Mutating a minibinder against a Suessiales Mob1/phocein family protein

Target, a Mob1/phocein family protein from Suessiales (possibly one domain of it): MAQMAPPMDNVTISKHTMTCHPHNGGTLQQHLEADETLQTADVRESVKKPHGVDEATWIATQTRTIFEEVVRVVSFIEDICTEETCKTMCAGKCVVYSWAQEDNMKPVRLSAPQYMRQLIDWAHCKLNDEAIMPTNGGAMPKNLKDNLSQILRRLFRVYAHAYLHHFQPIHDCGAEAHVNCMFKHFLFFVLEFKLVGMEDMLPLAALIKKFKEAADAEKKPKYAQ

Starting minibinder: MKEYMIKKQLKPYLIIAKKQSGKKEVSVEEFVEFIKQESPSFYDILKKYNIDEEKVKKLLEEI

This is the structural model for those sequences.
């Protein structure tokens, strides 16, 4: 019998108790039909490490790009994700995120906009910390993947909140195709390098399954249908 | 929009190409050859979406 891992990184799971209104009226199925971006299988292919490049350098560089994409997602919802609409940082009805910048600090509940501001500032500092990501040509630290995994695990929470609480406004402002492509980039990157496990991405499990199936379907030869 | 998403992926490749060459600047020809040699599948994606060297040059100027 496998041991239960402790609660992951200040996540609280409560059955049927919410302080946030997750429903916004639209459906995820409608949002998956945008066709002005790369095909899903092409996004999955694009995250694979090029030949001759060490894995640590590739992962570090991709993580910086993914961070910039998350900042852009926050900008798409900043007008509608407010202290009044999102008094706590949630992902659906059952998941609440608490914030602790350092492990020795007590986790606190923040509003979603406060949470995302803290997360972006924290991730920016981590990605520019020479001890985590050296810029001087030295060897990458042995704990690089652990540090980047922590950053990426927290960055996922922006996608979870945006999809579950604000996707109709994202669709209405024409950003749906961008957000879907950015999340596919995040998703296939973290899966390829095993940086974030499904236990941290459960709030979007149905969407993740759909994107994985889409990529698999696109790789099948058309004559074999 | 396809160009935007490809541009975002060009940035990681450019950072790596500069690092491996030791140069502050890498010509567009050198960069595309780096992509072709190091990631044939990504090069095929560029071709699939009609991103030639002149388009790569334009996209890099936007970074």
């Amino acid at each position: 019998m496998a041991q239960m891992a402790p609660p992951m990184d200040n996540v609280t799971i409560s059955k049927h108790t919410m302080t946030c209104h997750p429903h916004n009226g639209g459906t995820l199925q409608q949002h998956l039909e945008a066709d002005e971006t790369l095909q899903t299988a092409d996004v999955r292919e694009s995250v694979k490490k090029p030949h001759g490049v060490d894995e640590a350098t590739w992962i570090a560089t991709q993580t910086r790009t993914i961070f910039e994409e998350v900042v852009r997602v926050v900008s798409f919802i900043e007008d509608i994700c407010t202290e009044e609409t999102c008094k706590t940082m949630c992902a659906g009805k059952c998941v609440v995120y608490s914030w602790a910048q350092e492990d020795n600090m007590k986790p606190v509940r923040l509003s979603a906009p406060q949470y995302m501001r803290q997360l972006i500032d924290w991730a920016h500092c981590k990605l520019n910390d020479e001890a985590i990501m050296p810029t001087n040509g030295g060897a990458m630290p042995k704990n690089l993947k652990d540090n980047l995994s922590q950053i990426l695990r927290r960055l996922f929470r922006v996608y979870a909140h945006a999809y579950l609480h604000h996707f109709q406004p994202i669709h209405d402002c024409g950003a749906e195709a961008h957000v879907n492509c950015m999340f596919k980039h995040f998703l296939f990157f973290v899966l390829e390098f095993k940086l974030v496990g499904m236990e941290d991405m459960l709030p979007l499990a149905a969407l993740i399954k759909k994107f994985k199936e889409a990529a698999d379907a696109e790789k099948k030869p058309k004559y074999a249908q | 929009m396809k160009e935007y998403m490809i541009k975002k992926q060009l940035k990681p490749y450019l950072i790596i190409a500069k690092k491996q060459s030791g140069k502050k600047e890498v010509s567009v020809e050198e960069f595309v050859e780096f992509i072709k040699q190091e990631s044939p599948s990504f090069y095929d994606i560029l071709k699939k979406y009609n991103i030639d060297e002149e388009k790569v040059k334009k996209l890099l100027e936007e970074i």

All structures and binding outcomes here are computational predictions, and none has been measured.

1. The first mutant combines Ile16Trp and Tyr49Asn in the binder. Ile16 rests against target Val53 and Trp58, while Tyr49 touches target Leu38 and hydrogen-bonds to target Asp42 and the Gln39 backbone. The predicted loss is large, so the starting sequence remains the working design. No reliable pose emerges. Tryptophan may be too bulky, asparagine too short, or both.

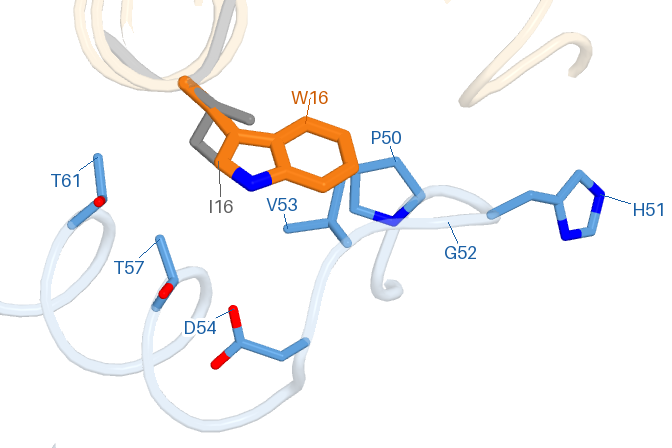
Ile16Trp overlaid on the earlier pose near target Val53 and Thr57, with the old side chain gray, the new one orange and target residues blue. Dashes in these pictures mark polar contacts in a single prediction; the text goes by what most predictions agree on, which may be fewer bonds.

2. Tyr13Val comes with Phe34Met. Tyr13 lies against target Pro50 and Trp58, whereas Phe34 only grazes target Val53. The pair is predicted to diminish binding and is dropped. Val13 reaches only Trp58, Met34 makes no lasting contact, and binder Ser41 loses target Glu45. Valine is probably too small to span the patch the ring covers, though Met34 may contribute.

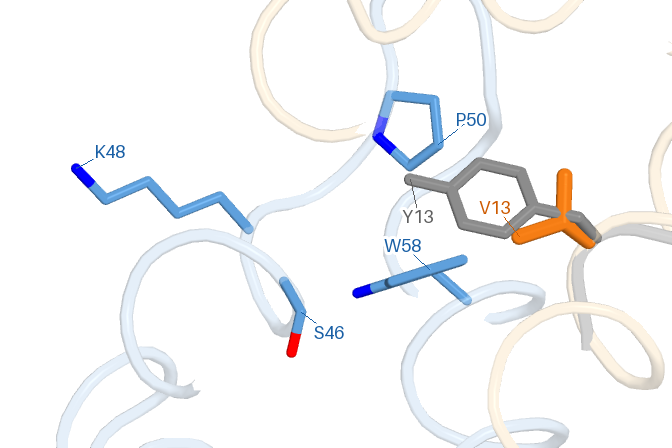
Tyr13Val with target Pro50 and Trp58.

3. Ile45Val and Lys48Val alter the binder's third helix. Ile45 contacts target Asp42 and Glu45, and Lys48 forms a salt bridge with that aspartate and a hydrogen bond with target Gln39. Predicted affinity falls sharply, and neither is kept. The complex cannot be modelled with confidence, but two short, β-branched residues could cost both reach and helix stability.

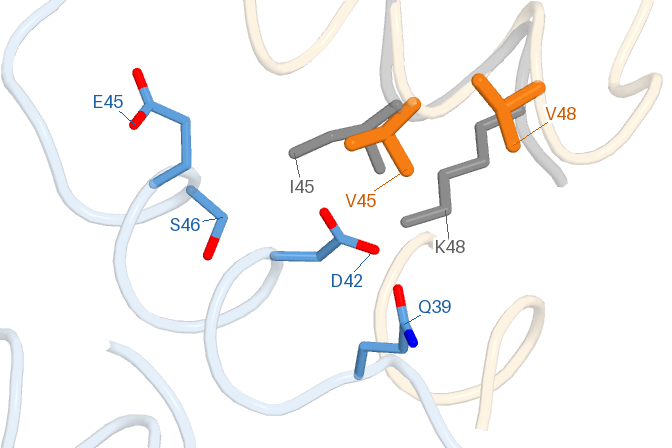
Ile45Val and Lys48Val overlaid on the earlier pose beside target Gln39, Asp42 and Glu45.

4. Glu38Leu changes a second-helix residue whose backbone hydrogen-bonds to that of target His51. It is predicted to boost binding and enters the working design. Leucine keeps the backbone bond and also lies against the histidine, which may explain the gain.

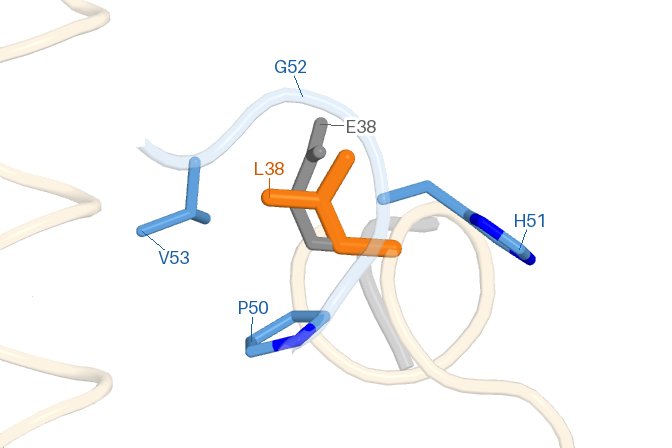
Glu38Leu beside the target loop from Pro50 to Val53.

5. Met5Gly and Gln9Asn shorten two first-helix residues. Met5 touches target Leu38, Cys181 and Met182, while Gln9 touches target Ser46 and hydrogen-bonds to target Gln62 and His185. The mutant is predicted to be strongly deleterious and is discarded. Gly5 makes almost no contact, and Asn9 bonds only to Ser46. Lost hydrophobic burial and glycine's flexibility are plausible causes, though the two mutations are not separated.

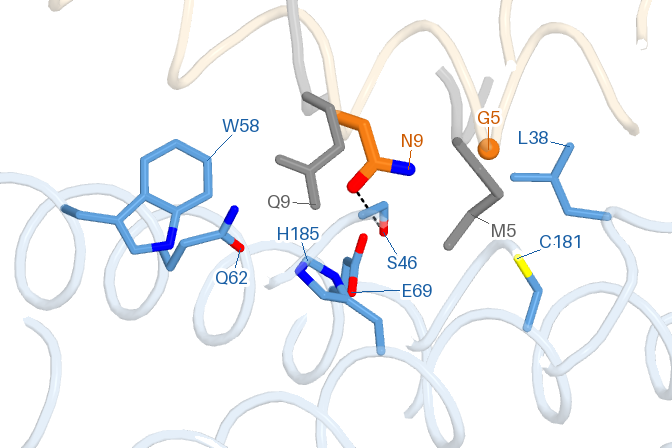
Met5Gly and Gln9Asn with target Leu38, Ser46, Gln62 and Cys181.

6. Met5Phe is paired with Leu38Ser. Met5 sits among target Leu38, Cys181 and Met182, and binder Leu38 leans on target His51. The result is a predicted gain, and both are carried forward. Phe5 contacts target Leu38, Val43, Ser46, Cys181 and His185, while Ser38 retains only the backbone bond. The ring likely fills its pocket more completely, outweighing any cost at binder position 38.

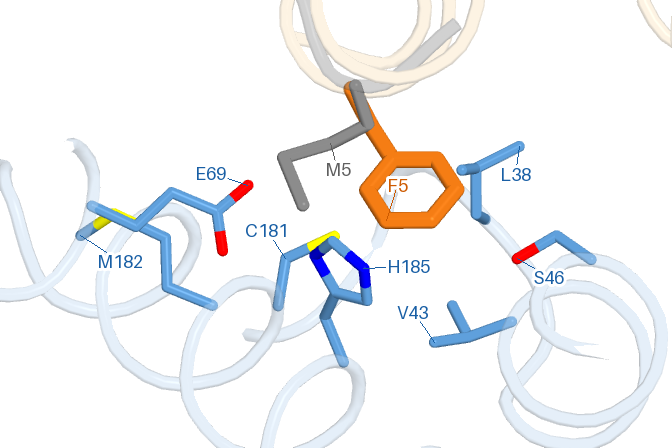
Met5Phe among target Leu38, Val43, Ser46, Cys181 and His185.

7. Next come Lys2Glu and Gln9Ile. Lys2 touches target Leu38, and Gln9 hydrogen-bonds to target Gln62 and His185. Predicted affinity hardly moves, so the working design stands. Glu2 now meets target Thr37, Ile9 meets target Ser46, and binder Phe5 shifts toward target His178 and Met182. The new contacts may offset the lost hydrogen bonds.

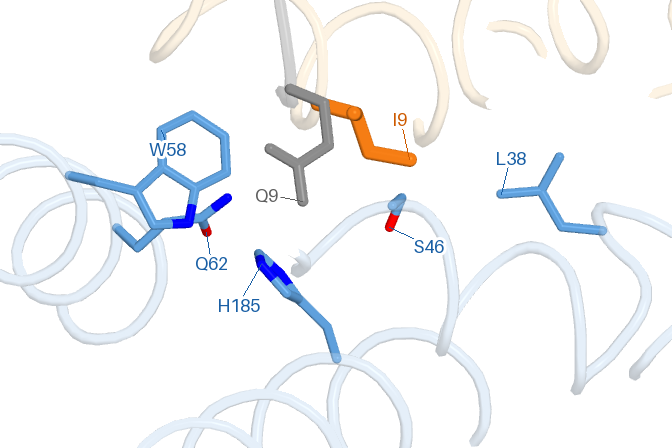
Gln9Ile with target Ser46, Gln62 and His185.

8. Pro12Ile and Ile15Phe lie in the first helix. Pro12 only skims target Trp58, Thr61, Gln62 and Thr65, and Ile15 brushes the same Thr61. The pair is predicted to be beneficial and joins the working design. Ile12 settles against target Trp58, Thr61 and Gln62, and Phe15 against Thr61, although binder Lys11 loses its salt bridge to target Glu68. Closer packing is the likely reason, and removing proline may also steady the helix.

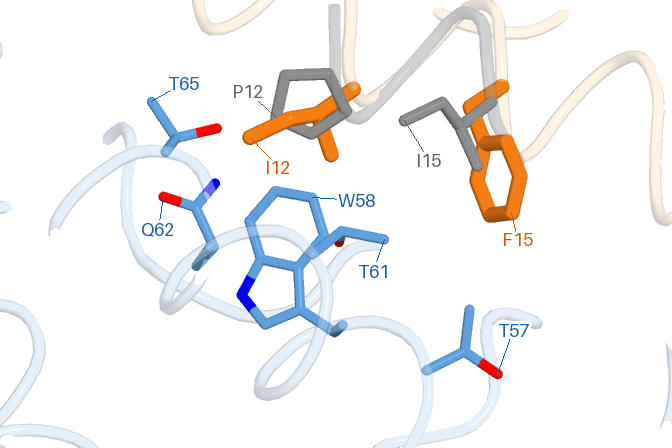
Pro12Ile and Ile15Phe facing target Trp58, Thr61 and Gln62.

9. This mutant carries Ile12Thr and Tyr13Val. Ile12 contacts target Trp58, Thr61 and Gln62, and Tyr13 spans target Pro50 and Trp58. A large predicted loss rules it out. Thr12 gives up Gln62 and Val13 again gives up Pro50, suggesting that two smaller side chains cover the area around the tryptophan poorly.

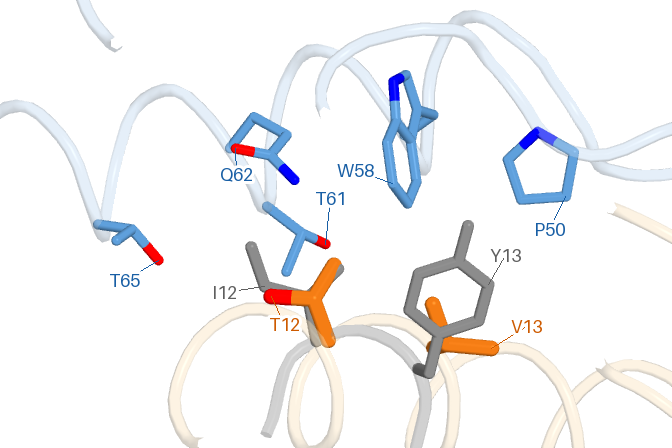
Ile12Thr and Tyr13Val with target Pro50, Trp58 and Gln62.

10. Lys2Glu is now tested alone. Lys2 touches target Asp35, Thr37 and Leu38 and shares a backbone hydrogen bond with target Glu36. The charge reversal is predicted to be neutral and is not adopted. Glu2 hydrogen-bonds to Thr37 and still touches Leu38, so this target loop seems to accept either charge.

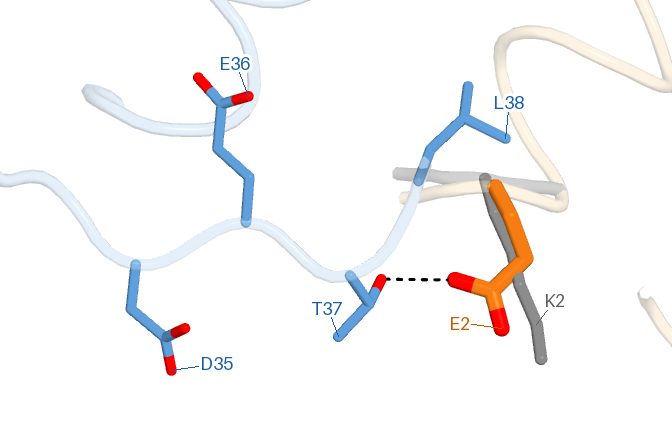
Lys2Glu beside the target loop from Asp35 to Leu38.

11. Tyr4Gln and Gln20Ile sit at opposite ends of the first helix. Tyr4 rests on target Glu69 and Arg72, while Gln20 scarcely reaches target Gly52 and Val53. Predicted binding is about the same, and neither is kept. Gln4 has no stable partner and Ile20 stays peripheral. Binder Lys8 moves its salt bridge from target Glu68 to Glu69, perhaps compensating for the missing ring.

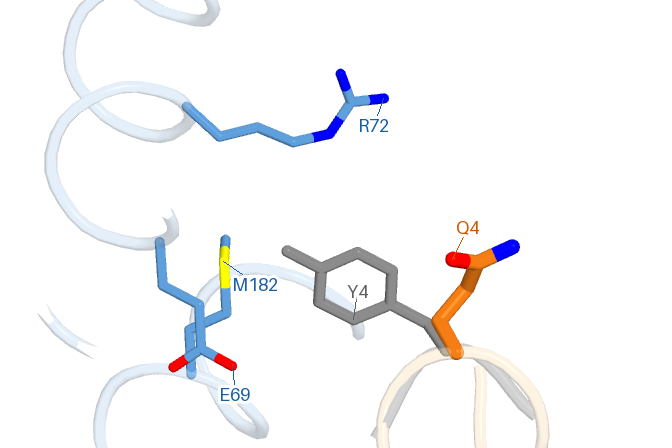
Tyr4Gln with target Glu69 and Arg72.

12. Gln37Tyr accompanies Lys48Asn. Gln37 grazes target His51, and Lys48 bonds to target Gln39 and Asp42. With no appreciable predicted change, the working design stays. Asn48 loses both partners, while Tyr37 lies against His51 and hydrogen-bonds to it. Either the effects cancel or the salt bridge matters little.

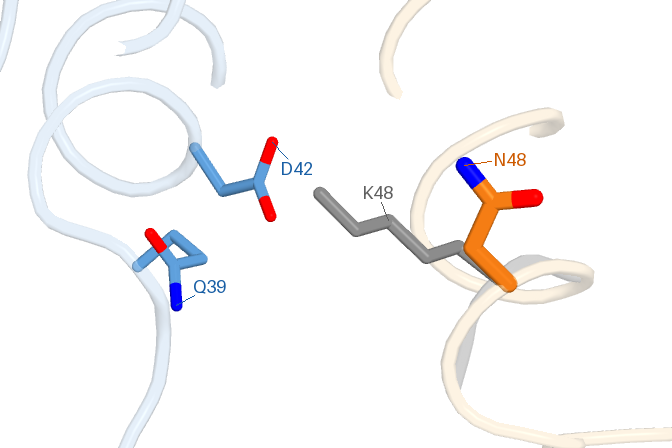
Lys48Asn with target Gln39 and Asp42.

13. Phe5Ile replaces the ring that contacts target Leu38, Val43, Ser46, Cys181 and His185. Predicted affinity falls, so phenylalanine stays. Of those five partners, isoleucine reaches only Leu38 and Cys181. This single mutation suggests that the pocket rewards size and shape as well as hydrophobicity.

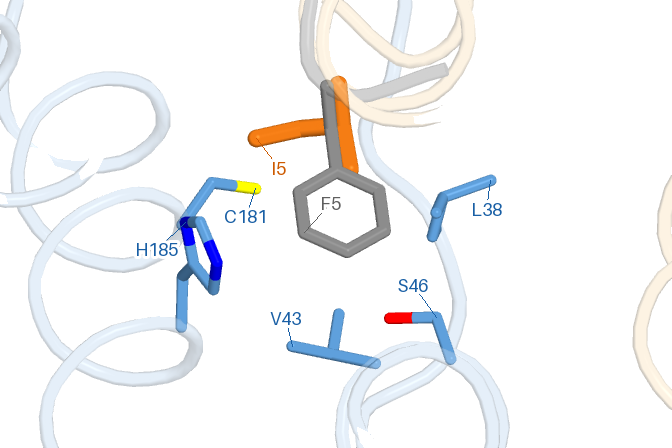
Phe5Ile among target Leu38, Val43, Ser46, Cys181 and His185.

14. Ser41Thr adds a methyl group to a third-helix residue that hydrogen-bonds to target Glu45. It is predicted to be neutral and is left out. Thr41 loses the bond and only brushes the glutamate, implying that this interaction contributes little.

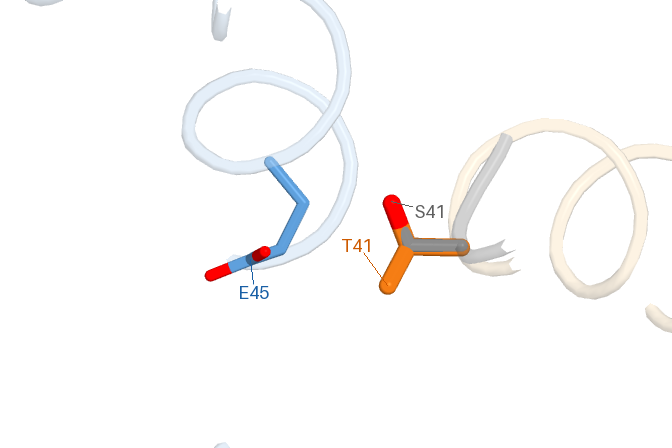
Ser41Thr beside target Glu45.

15. Ile12Val and Ile16Val each remove one carbon. Ile12 touches target Trp58, Thr61 and Gln62, and Ile16 touches target Val53 and Trp58. Predicted affinity holds level, and the isoleucines remain. Val12 keeps all three partners, while Val16 keeps only Val53. Slightly smaller nonpolar side chains appear sufficient here.

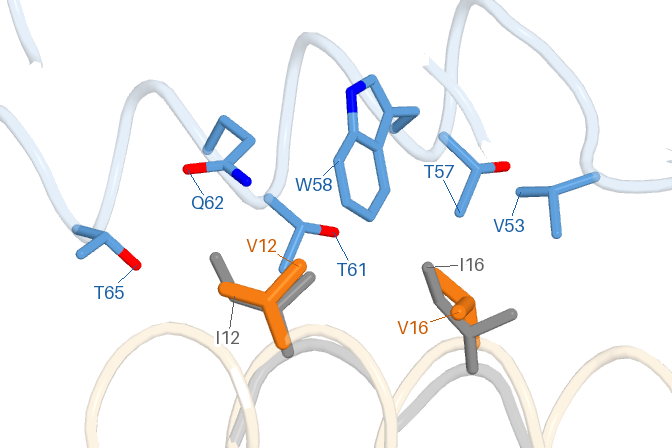
Ile12Val and Ile16Val with target Val53, Trp58, Thr61 and Gln62.

16. Tyr4Trp is combined with Ser41Gly. Tyr4 contacts target Glu69 and Arg72, and Ser41 bonds to target Glu45. The prediction is neutral, leaving the working design unchanged. Trp4 trades Arg72 for target His178 and Met182, and Gly41 loses the hydrogen bond. Both positions again look tolerant.

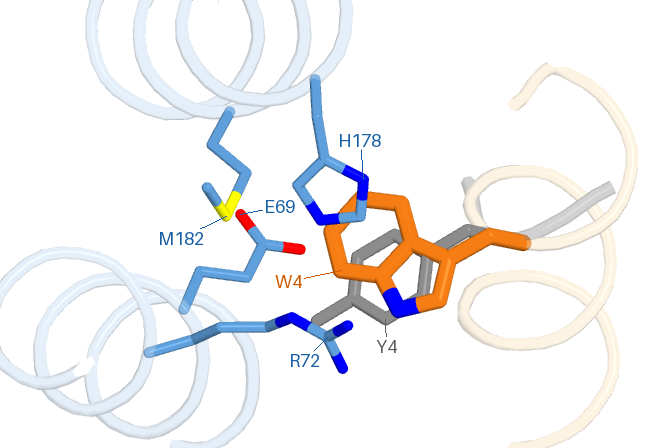
Tyr4Trp with target Glu69, Arg72, His178 and Met182.

17. Ile12Gln puts a polar side chain where isoleucine meets target Trp58, Thr61 and Gln62. It is predicted to diminish binding and is not kept. Gln12 gains a hydrogen bond to target Thr65 but loses Trp58 and Gln62, and binder Gln9 loses its bond to target His185. The new polar contact apparently cannot replace nonpolar packing against the tryptophan.

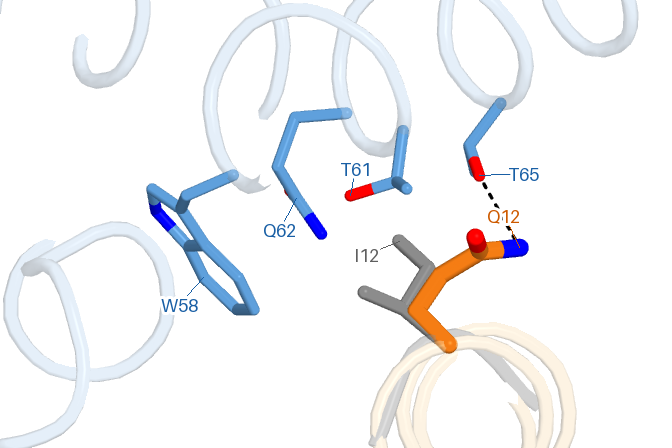
Ile12Gln with target Trp58, Thr61, Gln62 and Thr65.

The best design overall is mutant 8, which differs from the start by Met5Phe, Pro12Ile, Ile15Phe and Glu38Ser. Its interface is modelled with confidence, and its predicted gain over the start is large.

Final sequence: MKEYFIKKQLKIYLFIAKKQSGKKEVSVEEFVEFIKQSSPSFYDILKKYNIDEEKVKKLLEEI

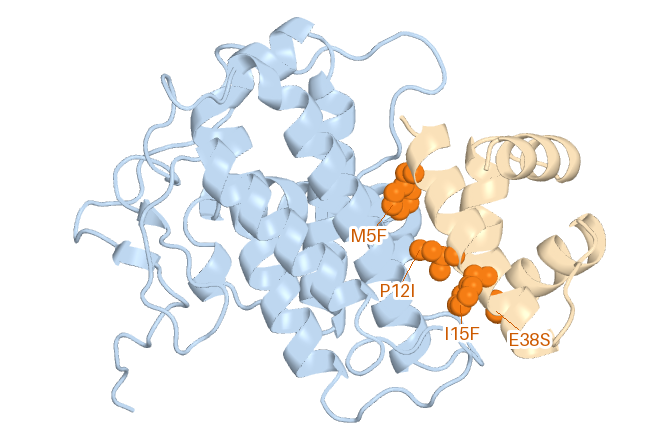
The final complex, with the target pale blue, the binder pale orange and side chains that differ from the start as orange spheres.

Against this target, the predictions favor a first helix with a well-fitted hydrophobic face. Binder position 5 does best with a large aromatic residue in the pocket lined by target Leu38, Val43, Cys181 and His185. Position 12 suits isoleucine or valine against target Trp58, alongside binder Tyr13, Phe15 and a modest aliphatic residue at 16, although those three positions are only tested in paired mutations.

On the third helix, the predictions support keeping binder Ile45 and Tyr49 around target Asp42, again on paired evidence, while Lys48 may be replaceable. Binder position 38 holds target His51 through its backbone with every side chain tried, and leucine there is predicted to improve on glutamate. Binder positions 2, 4, 20 and 41 appear permissive, and 9 may accept isoleucine.

The changes to avoid, by these predictions, are smaller residues at 5 and polar ones at 12. Replacing the ring at 13 with valine and shortening several third-helix contacts at once also look risky.